Designing a minibinder against a Pseudomonas TolC family protein

The target is a TolC family protein from Pseudomonas.

Target sequence: MYVLATTYWIYLTLSQTTLPTAVSPTRRTWPAWARQAYLQVTNGMSQYQALKQALNSSQINLDAVTHGFAAGSRINTDVLDAQQKVTDTQQRLAQQRYAILMAQLHLLASTGNLSDARLRDISHTLN

Starting binder: SERLALLKKALELFKAAVEAPDFDTGLEAASEGFLTLIEALALEEDDADSEEQRETLEEVRETGIEANIKLLKEFAEEVAENNQ

A model of the two together, with the target as the first chain:
Amino acid sequence: MYVLATTYWIYLTLSQTTLPTAVSPTRRTWPAWARQAYLQVTNGMSQYQALKQALNSSQINLDAVTHGFAAGSRINTDVLDAQQKVTDTQQRLAQQRYAILMAQLHLLASTGNLSDARLRDISHTLN
Amino acid sequence: SERLALLKKALELFKAAVEAPDFDTGLEAASEGFLTLIEALALEEDDADSEEQRETLEEVRETGIEANIKLLKEFAEEVAENNQ
Repeated sequence: MYVLATTYWIYLTLSQTTLPTAVSPTRRTWPAWARQAYLQVTNGMSQYQALKQALNSSQINLDAVTHGFAAGSRINTDVLDAQQKVTDTQQRLAQQRYAILMAQLHLLASTGNLSDARLRDISHTLN
Repeated sequence: SERLALLKKALELFKAAVEAPDFDTGLEAASEGFLTLIEALALEEDDADSEEQRETLEEVRETGIEANIKLLKEFAEEVAENNQ
């Protein structure tokens, strides 16, 4: 099953776009590979934007807690908890940025003419 | 043709990603370029400008790879700075 999906991606060359299911320009009639790739990109970017917003919120909270500590209304553990939240969110954002770039490079490599050795490598990666 | 116009749009988006001033701007431009490329590939090739389409598509692919490599280098540099 995954080998068939990999083979389908590899046969999608930029100069050979005559797919088994030729389709009109609307997304409803797009081939399955195109709809799946489009959703992967849009979903990945949505998660990236959500993590950026979460990071901004965690940084604002850290600032508020830090001011409360300086004023004597918060304790050390409040600051450490807020700092850990910022750090955890930074790590998740970094992982998402990397995942998006690697997925895009993988898709670009799949659209070119590939040697048999490169086809085998891509298949193992998807497994 | 519509396909060629989408390919040229994707090329401009990938060029913008290569020239972007920061990682987030570059990533957004590259992702929009990918979405545009997928739309182009979903259309059938028009025989009237098929050679130009193939040439433009090769440029799109090369520029897209360049944009993604640049963004990976910027990400790696950011990680290295944060470790100090």

Every structure and binding outcome here is predicted by computation rather than measured.

Next to the starting design, our first baseline, the D24F+I65T variant is predicted to bind far worse. In the baseline, D24 on helix 2 hydrogen-bonds to target Y48 and forms salt bridges with K52 and R97, while the binder's I65 on helix 3 rests against target L108. Phenylalanine cannot supply those polar bonds, a plausible cause, but the variant has no reliable bound structure and neither replacement is tested alone.

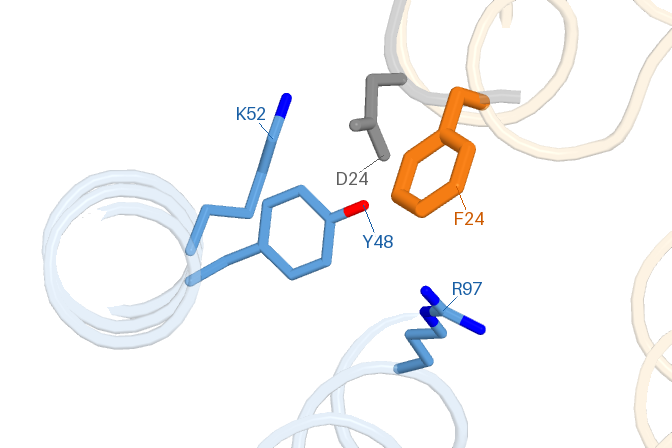
D24F beside target Y48, K52 and R97, with the old side chain gray, the new one orange and target residues blue. Throughout, dashed lines are the polar contacts of just the one model drawn; only those that persist from model to model count as bonds in the text.

Put simply, L43F is expected to leave the binder sticking much as before. This loop leucine only grazes target S24, and phenylalanine finds no lasting partner, so the extra bulk seems to have little to act on. The baseline stays.

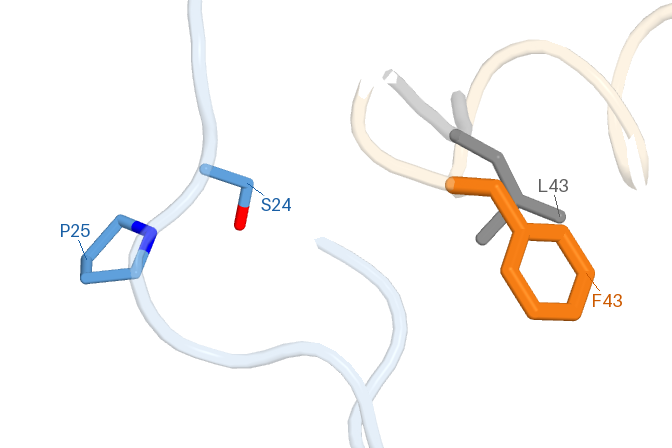
L43F near target S24 and P25.

Introduced into the baseline, L35Y+E78D produces a loss in predicted binding and is dropped. On helix 2, tyrosine keeps the leucine's contacts with target Y38, V41 and T42 and adds a hydrogen bond to the V41 backbone. On helix 3, the shorter aspartate gives up the salt bridge to target R97. Packing also rearranges around binder positions 34, 38 and 39, so the larger ring, the shorter acid or both could be responsible.

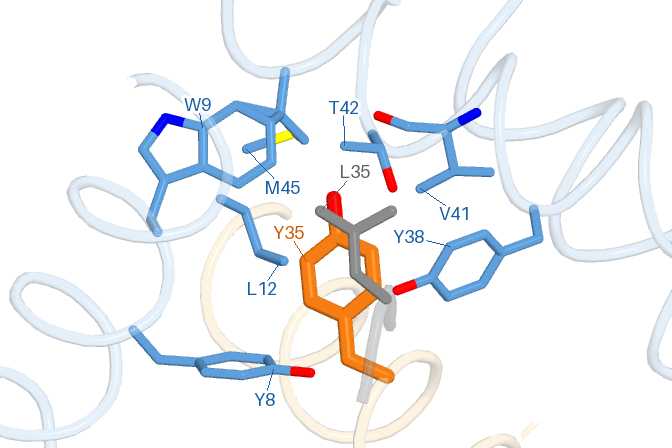
L35Y among target residues including Y38, V41 and T42.

In the E2Q+E28L variant, the binder's modelled hold on the target is essentially unchanged. Position 2 on helix 1 loses only a faint touch with target P25. On helix 2, position 28 trades a hydrogen bond to target Q49 and a salt bridge with K52 for packing against M45, which the binder's L27 stops contacting. Those polar bonds appear replaceable, but the variant is not kept.

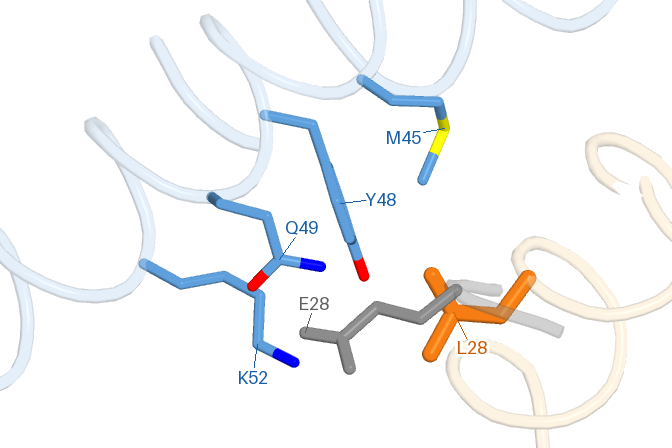
E28L with target M45, Y48, Q49 and K52.

With F34T, the predicted association with the target improves greatly. The helix 2 phenylalanine lies against target Q104 and L108, whereas the smaller threonine touches only Q104. Other binder residues gain contacts: F14 reaches target L108, I38 reaches target L107, and N68 hydrogen-bonds to target Q104. A reasonable reading is that the ring takes up too much room, and removing it lets the surrounding helices settle against the target. This variant becomes the baseline.

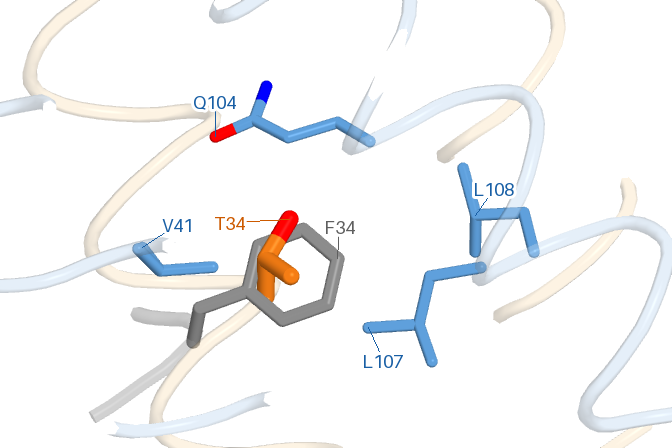
F34T with target V41, Q104, L107 and L108.

Next to this new baseline, D24Y+L72K is predicted to bind far worse and is discarded. Tyrosine removes the charge that pairs binder position 24 with target R97. Lysine puts a charge on helix 3 where leucine nestles against target Y98, L101 and M102, a largely nonpolar patch. Either mismatch could be costly, and without a trustworthy bound structure the contacts cannot separate them.

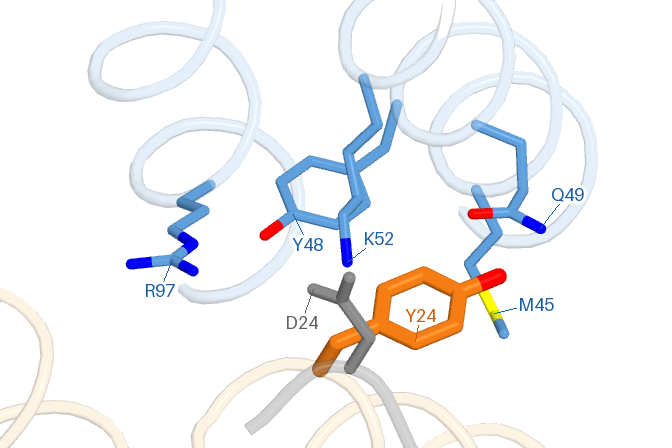
D24Y among target residues including Y48, K52 and R97.

Put simply, E28R+L71V makes the binder stick less tightly in the prediction. Glutamate 28 bonds with target Q49 and K52, while arginine brings a positive charge close to that lysine. The binder's D24 also loses its salt bridge to target R97. Valine 71 on helix 3 still touches target L101, so repulsion is a tempting explanation, though the shorter side chain may contribute. Neither replacement is kept.

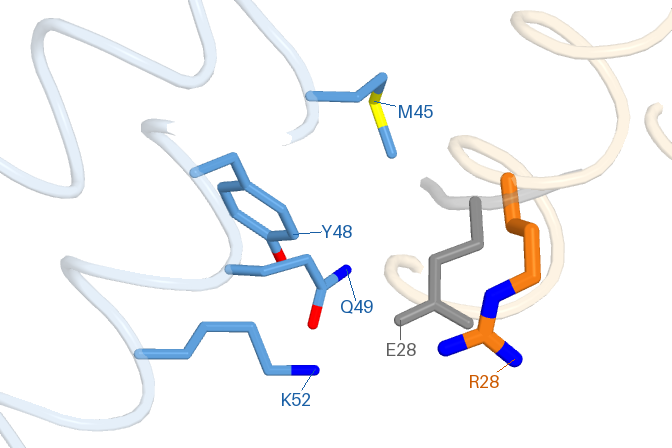
E28R with target M45, Y48, Q49 and K52.

Introduced into the baseline, L35K produces no net change in computed binding and is left out. Lysine retains the leucine's contacts with target Y38 and V41 but not T42. Its long hydrocarbon stem can probably do much of a leucine's work.

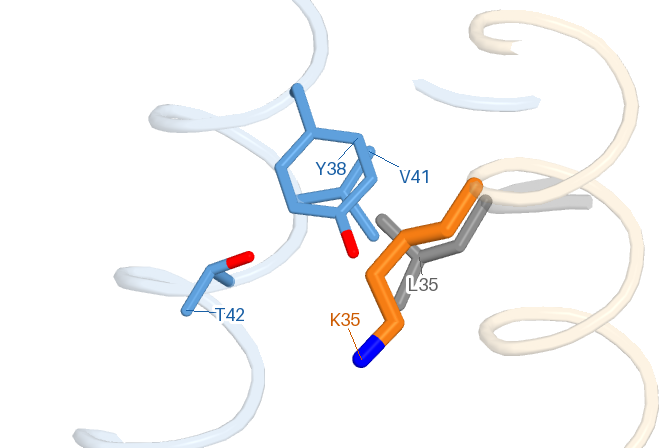
L35K against target Y38, V41 and T42.

In the E39V variant, the binder's predicted hold is about the same, and the baseline stands. Both glutamate and valine lean on target W30 and Y38 from helix 2, which suggests that this contact depends little on charge.

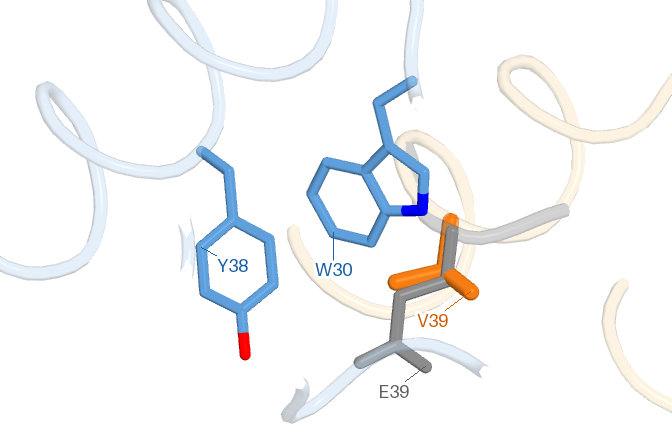
E39V beside target W30 and Y38.

With A30S+I38F, the modelled association deteriorates sharply. Serine 30 gains a hydrogen bond to target Q104, which alanine only brushes. Farther along helix 2, isoleucine 38 fits among target A34, A37, Y38 and L107, whereas phenylalanine meets W30, L107 and T111. The binder shifts, and its S31, E39 and L41 lose their respective contacts with target Q104, W30 and W33. The ring may be too large for the isoleucine's niche, although the pair cannot establish that. Both are dropped.

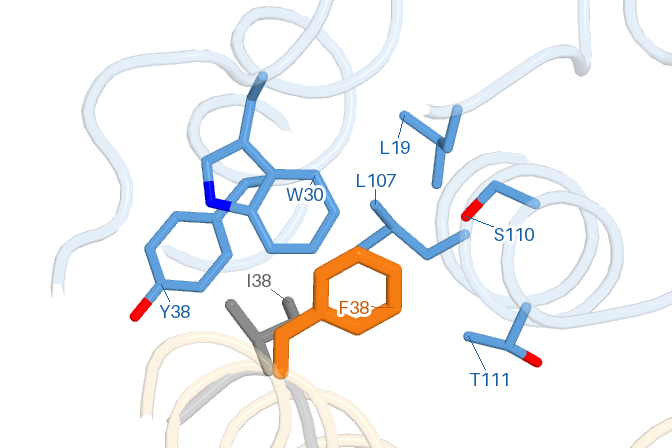
I38F, with the old binder laid onto the new pose, near target residues including W30, Y38, L107 and T111.

Next to the baseline, the E2K variant is predicted to bind about equally well. Neither side chain at this helix 1 position holds a contact with the target, which probably explains why reversing the charge matters so little. Glutamate stays.

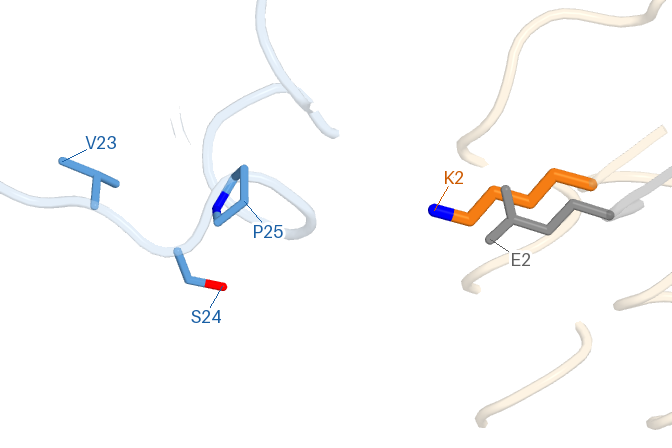
E2K near target V23, S24 and P25.

Put simply, L43I is expected to leave the binder sticking as before, and it is not adopted. Neither leucine nor isoleucine engages the target consistently. Together with L43F, this suggests that the loop position lies outside the working interface.

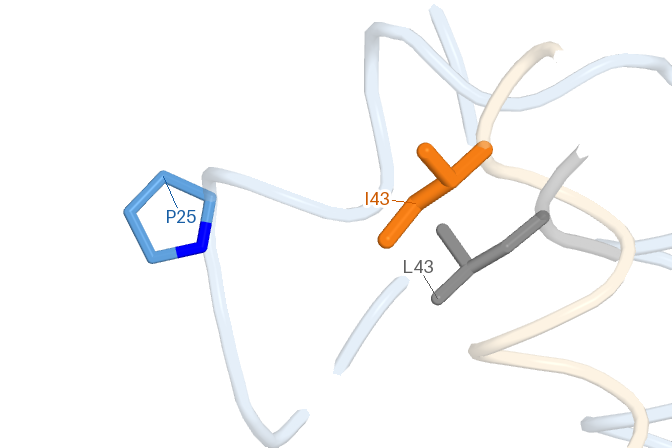
L43I near target P25.

Introduced into the baseline, A30T+F75N produces a gain in predicted binding. Threonine 30 turns a glancing touch with target Q104 into a hydrogen bond, while the binder's S31 loses its own bond to that residue. On helix 3, phenylalanine 75 lies against target A94, R97 and Y98; asparagine keeps the R97 contact and hydrogen-bonds to the A94 backbone. Binder R61 and N68 also pick up target L114 and L101, respectively.

Both new side chains find polar partners, but neither can be credited separately. Serine makes the same Q104 bond in the much poorer A30S+I38F variant, so that bond alone guarantees nothing. The pair joins F34T in the baseline.

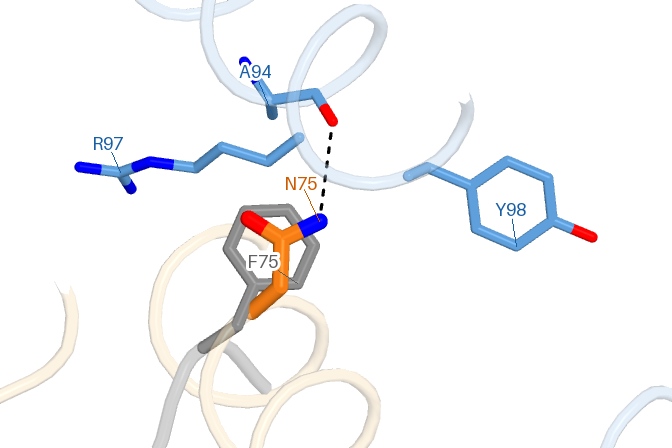
F75N with target A94, R97 and Y98.

In the I65Y variant, the binder's computed hold is roughly unchanged. Isoleucine touches target L105, L108, L114 and R118. Tyrosine keeps L105 and L108 and exchanges the others for A109, including a backbone hydrogen bond, while binder R61 loses target L114. The gains and losses may cancel, and isoleucine stays.

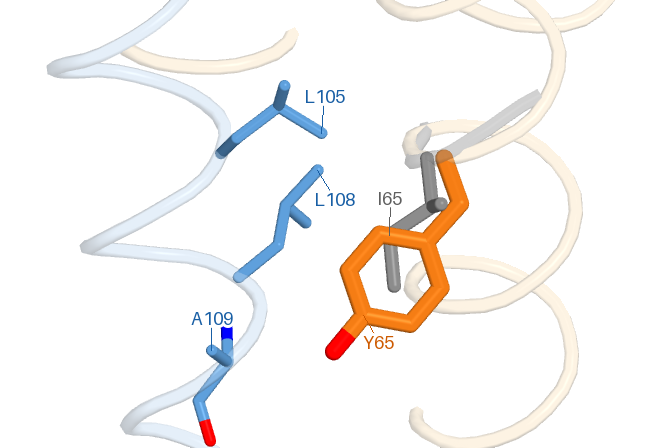
I65Y, with the old binder laid onto the new pose, beside target L105, L108 and A109.

With E55K+R61K, the predicted association seems to hold. Position 55 on helix 3 has no regular target partner with either charge. Arginine 61 hydrogen-bonds to the backbone of target T111 and touches L114, whereas lysine lies against L108 and A109. Binder L41 gains target T111, so alternative packing may make up for the lost bond. The baseline remains.

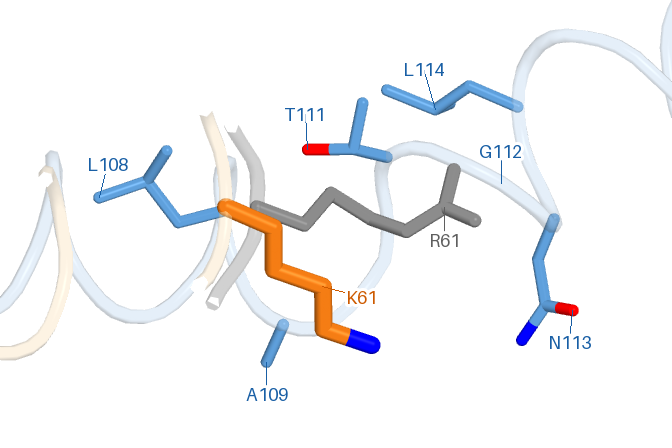
R61K among target residues including L108, A109, T111 and L114.

Next to the baseline, E62R+E78R is predicted to bind about as well and is not carried forward. Position 62 on helix 3 loses a marginal touch with target R118, and position 78 goes from pairing with target R97 to facing it with a like charge. Binder D24 also loses its R97 salt bridge and binder E28 its bond to target Q49, although N75 gains a hydrogen bond to target R97. The contacts do not readily explain why this costs so little.

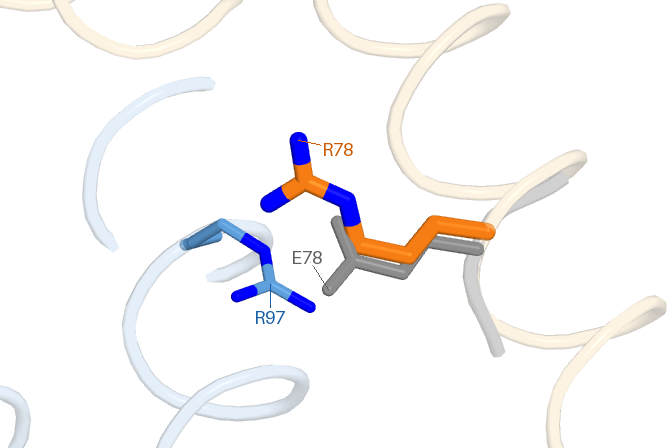
E78R beside target R97.

Put simply, F23R+N68D leaves the modelled binder sticking about as tightly. On helix 2, a ring resting on target R97 gives way to a nearby positive charge. On helix 3, aspartate 68 still touches target L101, Q104 and L105 but lacks asparagine's hydrogen bond to Q104. New bonds from binder S31 to target Q104 and binder N75 to target R97 may compensate. The baseline is retained.

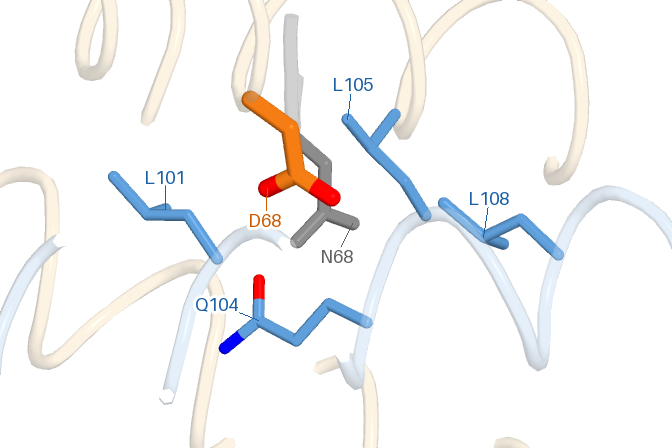
N68D with target L101, Q104, L105 and L108.

Introduced into the baseline, R61G produces no appreciable change in predicted binding and is set aside. Glycine gives up the arginine's contacts with target T111 and L114 and merely skims L108. With lysine also tolerated here, the arginine appears to contribute less than its contacts suggest.

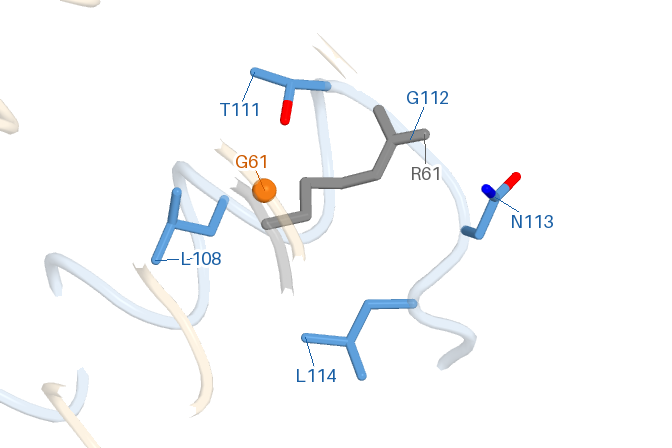
R61G near target residues including L108, T111 and L114.

In the G64A+I65T variant, the binder's expected hold is much the same, so the baseline stays. On helix 3, alanine 64 firms up a faint contact with target L108, while threonine 65 loses target L114 and R118 and only grazes L105 and L108. The added methyl group, along with a new contact from binder L41 to target T111, may offset that loss. This tolerance points toward D24F as the larger problem in D24F+I65T, though the backgrounds differ.

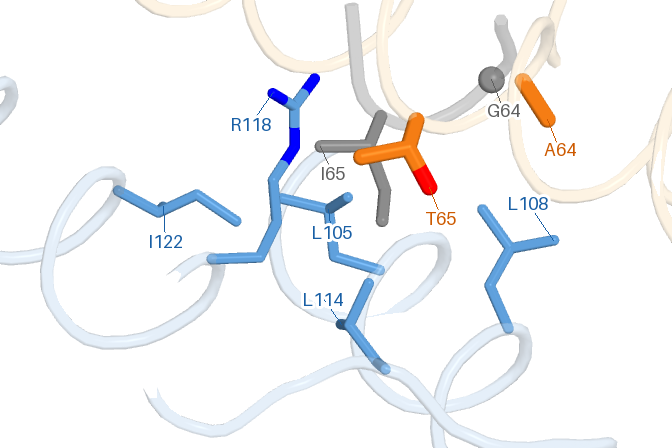
G64A+I65T with target L105, L108, L114, R118 and I122.

The best design overall carries A30T+F34T+F75N. It has a confidently modelled interface and is predicted to bind far better than the start.

Final binder: SERLALLKKALELFKAAVEAPDFDTGLEATSEGTLTLIEALALEEDDADSEEQRETLEEVRETGIEANIKLLKENAEEVAENNQ

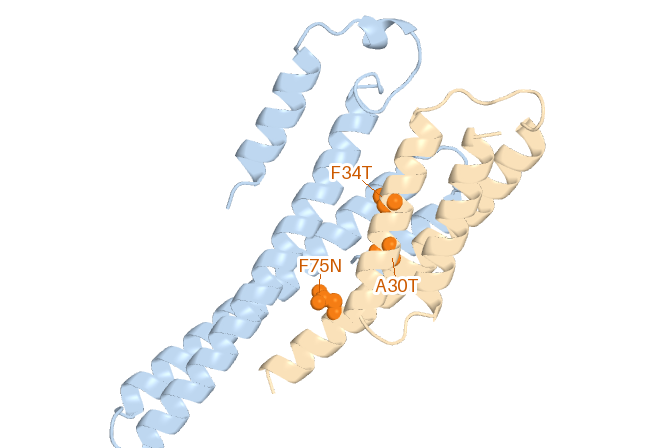
The whole final complex, with the target pale blue, the binder pale orange and side chains that differ from the start as orange spheres.

For this target, the predictions favor a binder that lays nonpolar side chains along two helices. On helix 2, L27 meets target M45, Y48, I100 and L101; I38 fits among target A34, A37, Y38 and L107; and L41 and A42 cover target W33 and W30. On helix 3, L71 and L72 meet target L101, and I65 lies against target L105 and L108. Binder positions 27, 41 and 42 are never varied, so their roles rest on modelled contacts alone.

Around target Q104, the predictions favor small polar side chains. Threonine in place of phenylalanine at binder position 34 is the clearest lesson, since it brings a large predicted gain by itself. Threonine 30 facing target Q104 and asparagine 75 facing the target A94 backbone are favored as a pair. Near target K52 and R97, the safest choice is to keep the binder's D24.

The replacements to avoid, each seen only alongside another, are aromatic rings at binder positions 24 and 38 and lysine at 72. L35Y+E78D and E28R+L71V carry smaller predicted penalties. Binder positions 2, 39, 43, 55, 61 and 62 accept the replacements tried, and even like charges near target R97 are tolerated at binder positions 23 and 78, so a contact visible in a model is not always one that predicted binding depends on.